# Mutations of a minibinder against an actinomycete ATP-binding protein

The target was an ATP-binding protein from Actinomycetes.

Target sequence: MDSVLLGGEGRASDAGAPRAAAALCGDATCIAEARRLAAGFLTRVRTEHGLPVSDRAMDVTQLVVSELVTNARKYAAGPILMDLLVAGDTVEVAVWDSDPVLPVARAADPGRVGQHGLEIVLAVVQGFEARREPVGKRVIARIALLDGQGGDASAVRT

Starting binder sequence: MKNLKFLKELAGDSKKAQKSVLEYIQYRRSFLKKLLKFHEDSDDKGDDNKKEIKELKKWIKEVDIMIKYFKKKVAQ

Co-folded model of the target and the binder:
Amino acid sequence: MDSVLLGGEGRASDAGAPRAAAALCGDATCIAEARRLAAGFLTRVRTEHGLPVSDRAMDVTQLVVSELVTNARKYAAGPILMDLLVAGDTVEVAVWDSDPVLPVARAADPGRVGQHGLEIVLAVVQGFEARREPVGKRVIARIALLDGQGGDASAVRT
Amino acid sequence: MKNLKFLKELAGDSKKAQKSVLEYIQYRRSFLKKLLKFHEDSDDKGDDNKKEIKELKKWIKEVDIMIKYFKKKVAQ
């Protein structure tokens, strides 16, 4: 079953903030589709909305999308919703699935595949939350669009 | 958290998207019903289990409202 793009591209936010969303049908291609959607979304944010998006943000967002969708597909048998939204100087990646077990509880279980995926996500994002909702478990990661946090990579000065 | 408003925004005016959102919410309802039955069949009579049963029943009612909305939109 094919994934479906939801809503209008770059629409859905009350403030007109860039947004993209998809219903992912959970087949083997959904992770690649999610990564492509995230890359395409941030490219449009950079080119059409004129917002600065670092190469790191492009890479980290795709990594985070891949890890969150992998975990959702692995631990939940049903369809997945994904939502990408620019909020201030970050992009928020939200993933919804039917599994009631929060990612923190899973990280304490050493026998589960994907344990390193959550560690990677937590190491690279500026914010992370997970909660149960009537419409599904929601996992949100926030990624800085610029290298502001710890941006001392260019701190080589005379 | 306005879950119905959120799902309306995700689906927009596309019948294909509305149908996909409906399928997601119908799956979610089926899962919530299984989880409710698990807690209702449990020997645990503690306050935490009672609180979970109450919350799951509330969530199923909220999801039913959303399903009713999207079934109507898809049928139009």

All structures and outcomes described here were computed by a predictive model, and none was measured in the laboratory.

## Serine 20 to leucine

The starting binder served as the first template, the design on which variants were built. Its serine 20, in helix 2, was mutated to leucine. The serine had no assignable contacts, because the template could not be placed reliably on the target. Predicted affinity fell. The variant's placement was also uncertain, leaving the fall unexplained.

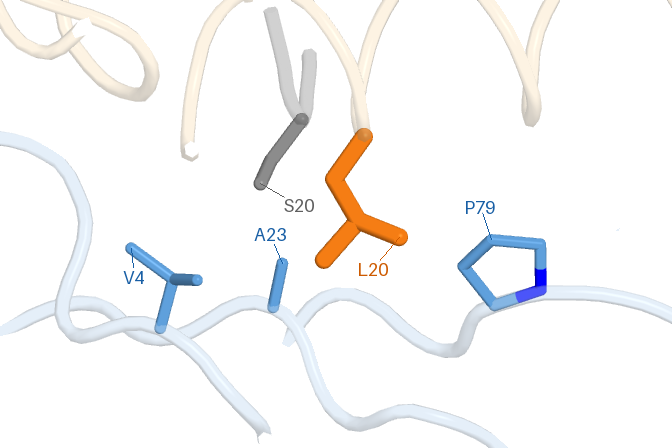
Serine 20 to leucine, with the old side chain in gray, the new one in orange, and target Val4, Ala23 and Pro79 in blue. The close-ups each come from a single predicted structure, whose polar contacts are dashed; the text counts only contacts that most of the models share.

## Phenylalanine 31 to asparagine

Further along helix 2, binder phenylalanine 31, whose partners were likewise unknown, became asparagine. This lowered predicted affinity. An aromatic ring had given way to a small polar amide, but no dependable complex showed what either touched.

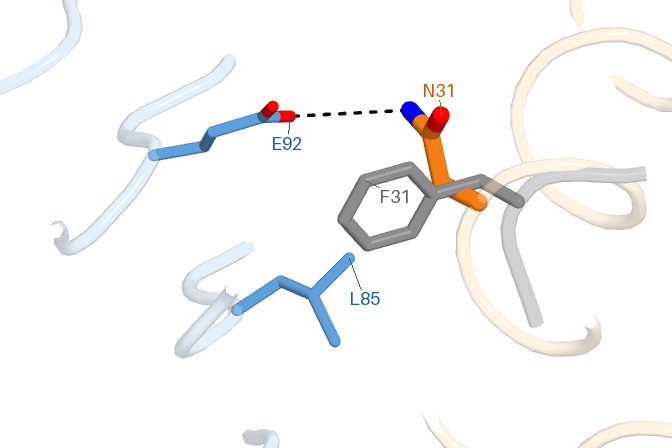
Phenylalanine 31 to asparagine near target Leu85 and Glu92, with the old binder overlaid on the new pose.

## Methionine 1 to tryptophan

Methionine 1, in the binder's terminal loop and without known contacts, was mutated to tryptophan. Predicted affinity dropped, and the larger side chain brought no defined binding mode.

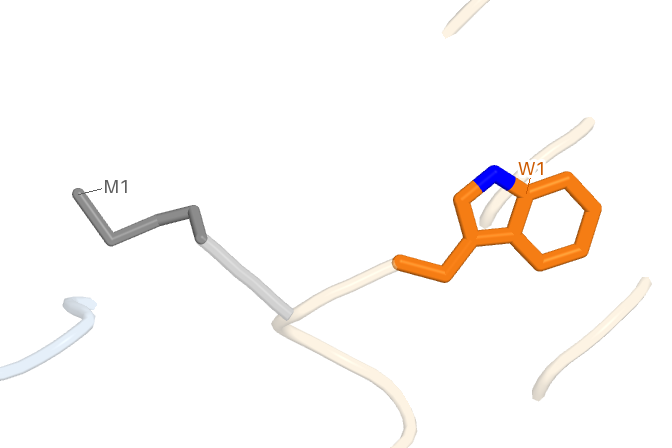
Methionine 1 to tryptophan, with the old binder overlaid on the new pose and no target residue near enough to draw.

## Glutamate 9 to tryptophan and glutamate 52 to tyrosine

One variant changed binder glutamate 9 to tryptophan in helix 1 and glutamate 52 to tyrosine in helix 3. Neither glutamate had established partners. Predicted affinity fell for the pair. The complex stayed uncertain, and the effects of the two aromatic replacements could not be separated.

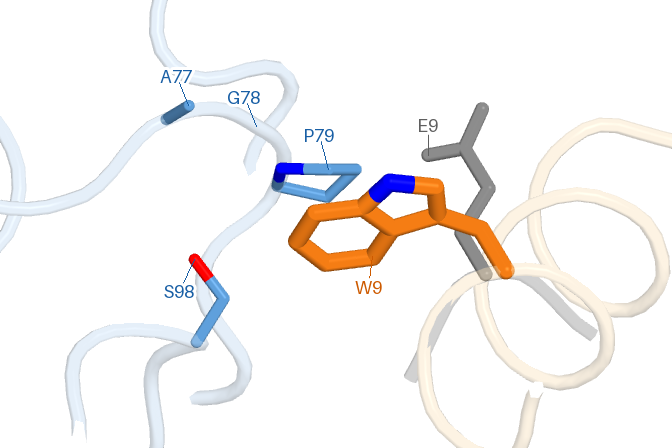
Glutamate 9 to tryptophan near target Ala77, Gly78, Pro79 and Ser98, with the old binder overlaid on the new pose.

## Valine 63 to isoleucine

Mutating binder valine 63 to isoleucine added a carbon at a helix 3 position with undetermined contacts. The result was a fall in predicted affinity, with no trustworthy interface to explain it.

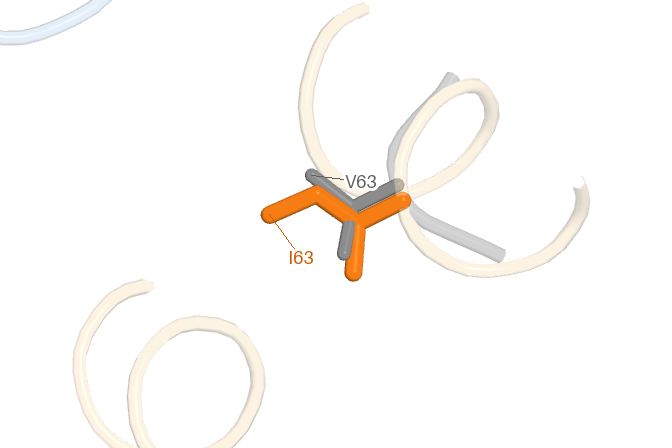
Valine 63 to isoleucine, with the old binder overlaid on the new pose and no target residue within drawing range.

## Tryptophan 59 to tyrosine

Binder tryptophan 59, also in helix 3 and without assigned partners, became tyrosine. Predicted affinity declined. Where the smaller ring lay against the target remained unclear.

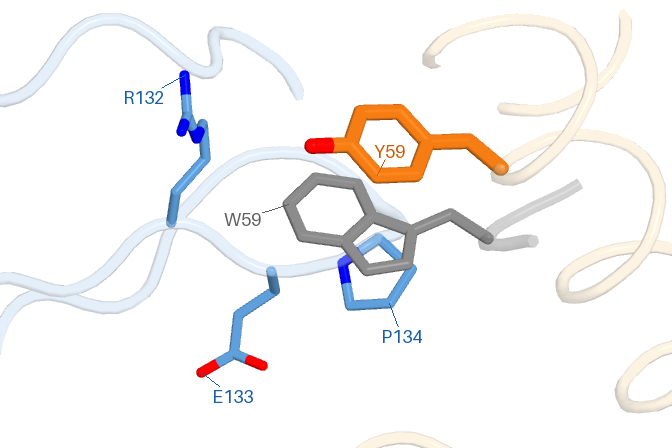
Tryptophan 59 to tyrosine beside target Arg132, Glu133 and Pro134.

## Tryptophan 59 to histidine

The same tryptophan was next mutated to histidine, and predicted affinity again fell. Both results might reflect a preference for the large indole ring, although neither variant docked clearly enough to show this.

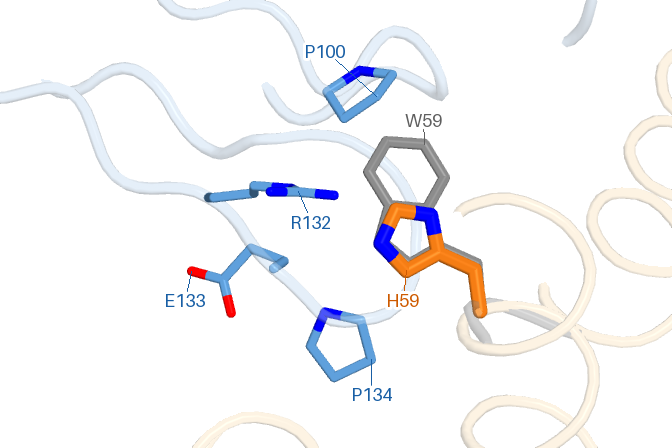
Tryptophan 59 to histidine near target Pro100, Arg132, Glu133 and Pro134, with the old binder overlaid on the new pose.

## Tyrosine 24 to phenylalanine

Changing binder tyrosine 24 to phenylalanine removed a hydroxyl, whose partners were unresolved, from helix 2. Predicted affinity went down. The hydroxyl may therefore have been useful, but no reliable contacts indicated how.

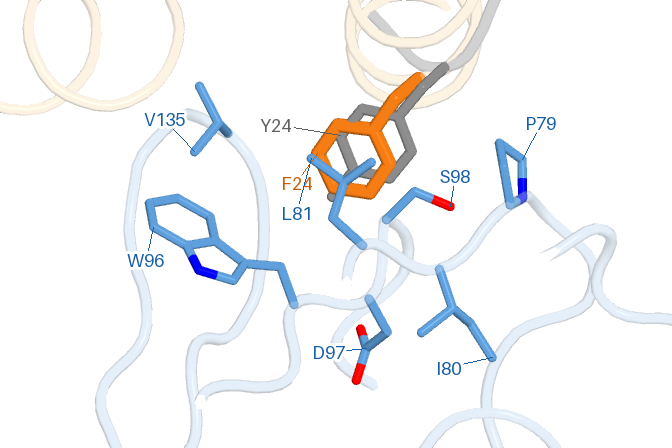
Tyrosine 24 to phenylalanine among target Pro79, Leu81, Trp96, Asp97 and Val135.

## Arginine 28 to alanine

With the starting binder still the template, arginine 28, a helix 2 residue of unknown contacts, was mutated to alanine. Predicted affinity rose sharply, and the variant became the template. The binder now adopted a well-defined position on the target's strands and loops, with Ala28 against target Ser98 and Val135. A methyl group probably fitted where the long, charged arginine had obstructed the helix's approach.

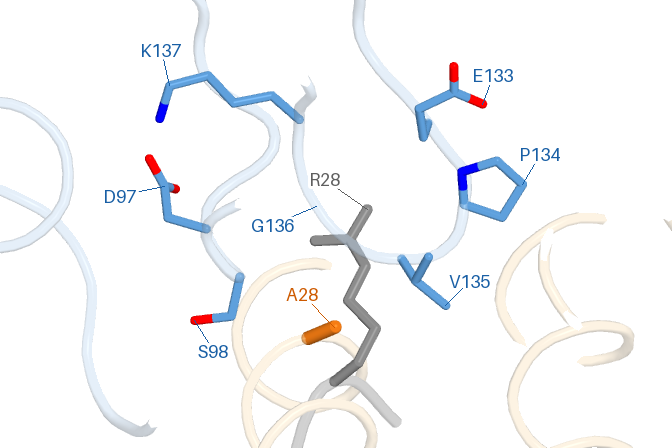
Arginine 28 to alanine beside target Asp97, Ser98, Pro134 and Val135.

## Lysine 16 to asparagine and tyrosine 24 to leucine

Two helix 2 mutations were combined, lysine 16 to asparagine and tyrosine 24 to leucine. The lysine had touched target Asp2. The tyrosine had nestled among target Pro79, Leu81, Trp96, Asp97, Ser98 and Val135, hydrogen bonding to the backbones of Asp97 and Val135.

Predicted affinity fell. Binder Asn16 met target Val4, while binder Leu24 lacked the hydrogen bonds and no longer reached target Pro79 or Trp96. Contacts of binder Asn3, Leu7 and Phe31 also shifted. Losing the tyrosine was a plausible cause, though neither mutation was tested alone.

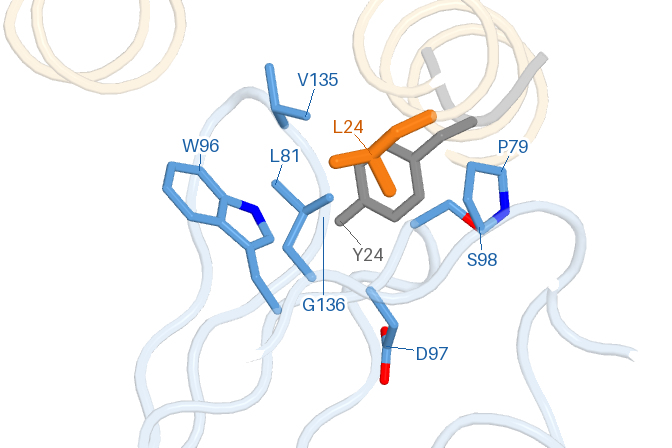
Tyrosine 24 to leucine among target Pro79, Leu81, Trp96, Asp97 and Val135.

## Tyrosine 24 to glycine

Binder tyrosine 24, seated in that same pocket, was then mutated to glycine. A steep fall in predicted affinity followed, and the binding position became uncertain. Glycine offers neither ring nor hydroxyl and tends to destabilize helices, so the binder had probably lost an anchor.

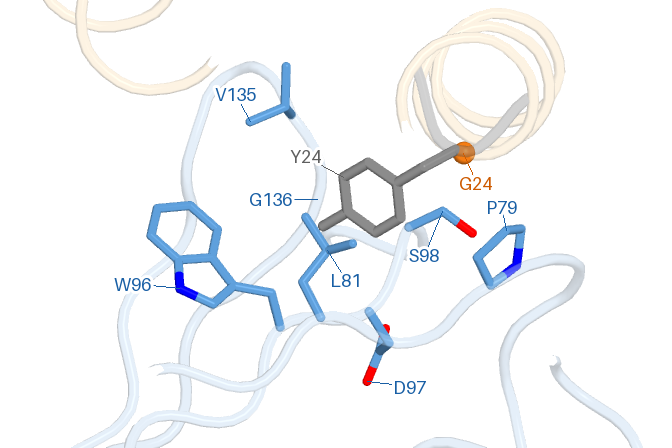
Tyrosine 24 to glycine, overlaid on the template's pose, with target Leu81, Trp96, Asp97 and Val135.

## Alanine 11 to lysine

Binder alanine 11, in helix 1, made no consistent target contact before its mutation to lysine. Predicted affinity fell greatly, and the binder no longer docked reliably. No lost alanine contact explained this, although a long, charged side chain might have disturbed the packing of helix 1.

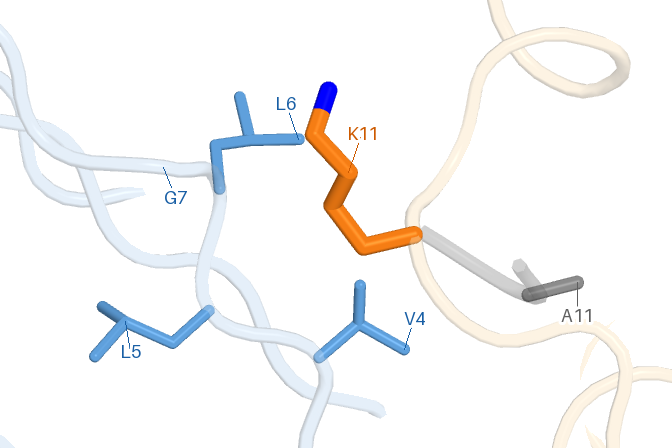
Alanine 11 to lysine, overlaid on the template's pose, with target Val4, Leu5, Leu6 and Gly7.

## Leucine 10 to arginine and tyrosine 27 to arginine

This variant changed binder leucine 10 to arginine in helix 1 and tyrosine 27 to arginine in helix 2. The leucine had rested on target Ala21, Ala22 and Leu81, and the tyrosine on target Ala77 and Gly78. Together the mutations cut predicted affinity severely, leaving no dependable complex. These nonpolar patches would presumably accommodate charge poorly, but either mutation could have been responsible.

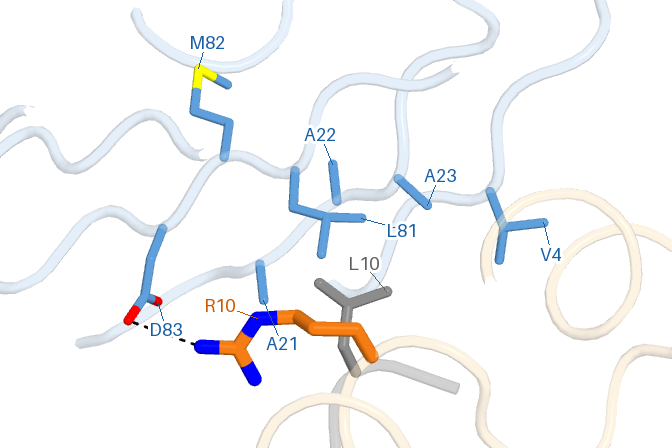
Leucine 10 to arginine near target Ala21, Ala22, Ala23 and Leu81.

## Leucine 7 to asparagine

In helix 1, binder leucine 7, which touched target Val135, became asparagine. Predicted affinity dropped sharply, and the binder's placement was no longer clear. The polar amide likely substituted poorly for leucine in hydrophobic packing, whether against the target or within the binder.

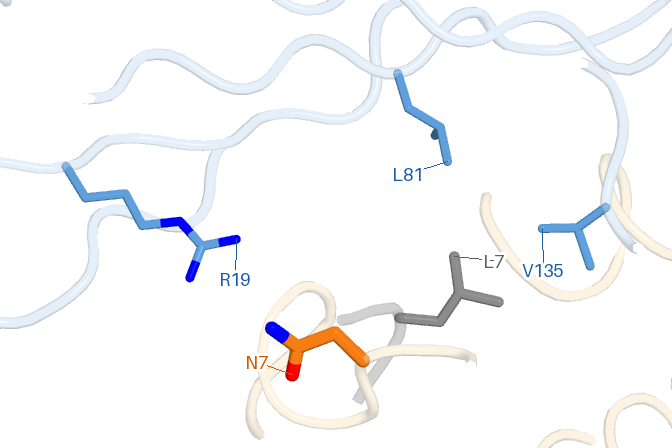
Leucine 7 to asparagine, overlaid on the template's pose, with target Arg19, Leu81 and Val135.

## Phenylalanine 31 to asparagine alongside Ala28

Phenylalanine 31 to asparagine was applied to the template carrying Ala28, where the ring contacted target Ala76, Ala77, Ser98, Asp99 and Pro100. Predicted affinity rose, and the mutation was carried forward.

Asn31 hydrogen bonded to the backbone and side chain of target Ser98 and lay against Asp99. Binder Asn3 also gained contact with target Pro134 and a hydrogen bond to the Val135 backbone. The amide seemed to suit the polar loop around Ser98. Since the same mutation had lowered predicted affinity in the starting binder, its benefit probably depended on the docking that Ala28 allowed.

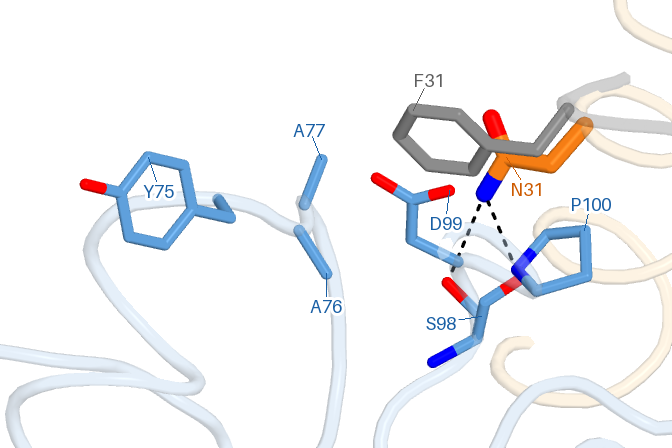
Phenylalanine 31 to asparagine beside target Ala76, Ala77, Ser98, Asp99 and Pro100.

## Tyrosine 24 to tryptophan

Binder tyrosine 24, still bonded to the backbones of target Asp97 and Val135, was mutated to tryptophan. The fall in predicted affinity was large. Tryptophan kept those bonds and most of the packing but lost target Pro79. Binder Asn3 parted from target Pro134 and Val135, while binder Leu10 gained target Leu6. The bulkier ring may have shifted the binder, suggesting that fit mattered as well as hydrogen bonding.

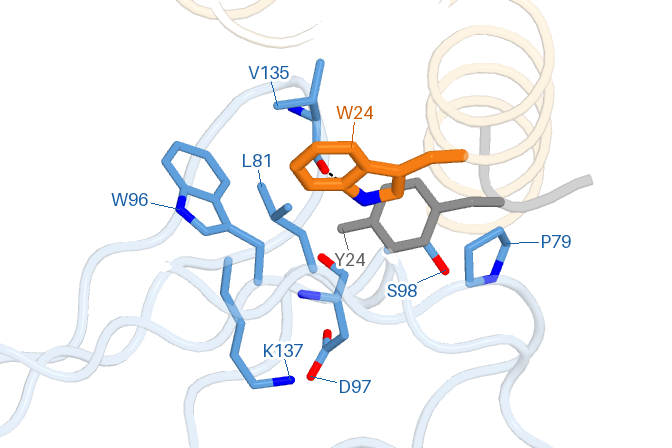
Tyrosine 24 to tryptophan among target Pro79, Leu81, Trp96, Asp97 and Val135.

## Alanine 17 to glutamine and serine 20 to leucine

In binder helix 2, alanine 17 to glutamine was paired with serine 20 to leucine. The alanine had no persistent partner, and the serine only grazed target Ala23, Cys25 and Pro79. Predicted affinity rose, so both mutations entered the template.

Gln17 hydrogen bonded to the backbone of target Ala23, and Leu20 settled against the residues the serine had grazed. Either the new bond or the fuller nonpolar packing could have helped. Leu20 alone had been unfavorable in the starting binder, and neither mutation was isolated in this template.

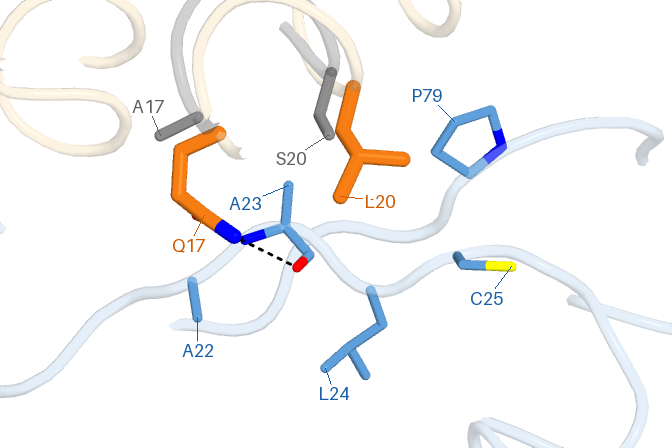
Alanine 17 to glutamine and serine 20 to leucine beside target Ala23, Cys25 and Pro79.

## Asparagine 3 to alanine

Binder asparagine 3, in helix 1, was mutated to alanine. It had contacted target Trp96, Pro134 and Val135, with hydrogen bonds to Glu133 and the Val135 backbone. Predicted affinity was essentially unchanged, and the template was retained. Ala3 only brushed target Val135, which binder Leu7 now contacted. That packing may have compensated, or the hydrogen bonds may have offered little advantage over bonds to water.

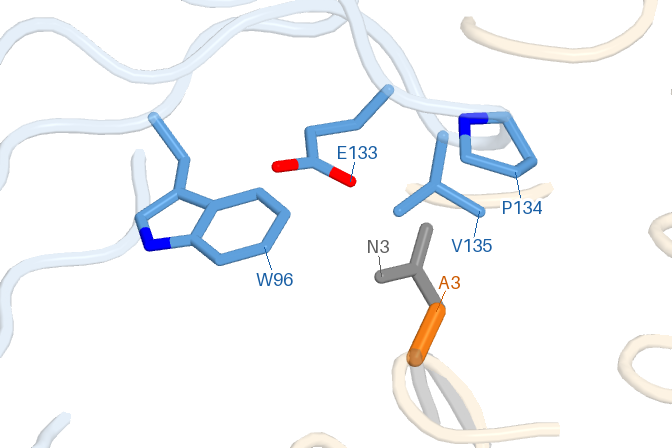
Asparagine 3 to alanine beside target Trp96, Glu133, Pro134 and Val135.

## Lysine 5 to isoleucine

Binder lysine 5, a helix 1 residue with no stable target contact, became isoleucine. Predicted affinity held about level, and the mutation was not kept. Isoleucine found no lasting partner either, consistent with a position outside the interface.

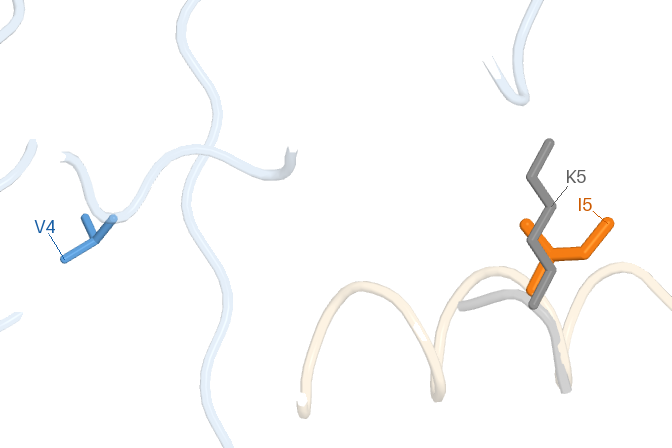
Lysine 5 to isoleucine with target Val4.

## The resulting design

The best design combined arginine 28 to alanine, phenylalanine 31 to asparagine, alanine 17 to glutamine and serine 20 to leucine. Its predicted affinity was far above that of the starting binder, and its interface was modelled with confidence.

Final binder sequence: MKNLKFLKELAGDSKKQQKLVLEYIQYARSNLKKLLKFHEDSDDKGDDNKKEIKELKKWIKEVDIMIKYFKKKVAQ

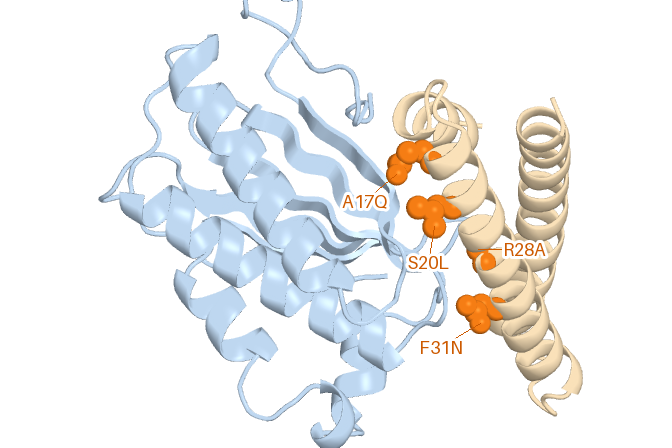
The whole final complex, with the target in pale blue, the binder in pale orange and the mutated side chains as orange spheres.

## What the predictions favored

Binder helix 2 carried the core of the interface. The predictions favored a small residue at position 28, against target Ser98 and Val135, and tyrosine at 24, combining ring packing with bonds to the target backbone. With these present, they favored a short amide at 31 for target Ser98, and glutamine at 17 together with leucine at 20 beside target Ala23.

Around this core, binder Phe6 and Leu10 covered the target's strands, and binder Tyr27 lay along target Ala77 to Pro79. From helix 3, Trp59, Val63 and Met66 met the target's Arg132 to Val135 segment, while binder Glu52 and Glu55 formed salt bridges with target Arg132, although none was tested singly in a well-defined complex.

The predictions argued against arginine at binder position 28, smaller or larger replacements for Tyr24, asparagine at 7, lysine at 11, and paired arginines at 10 and 27.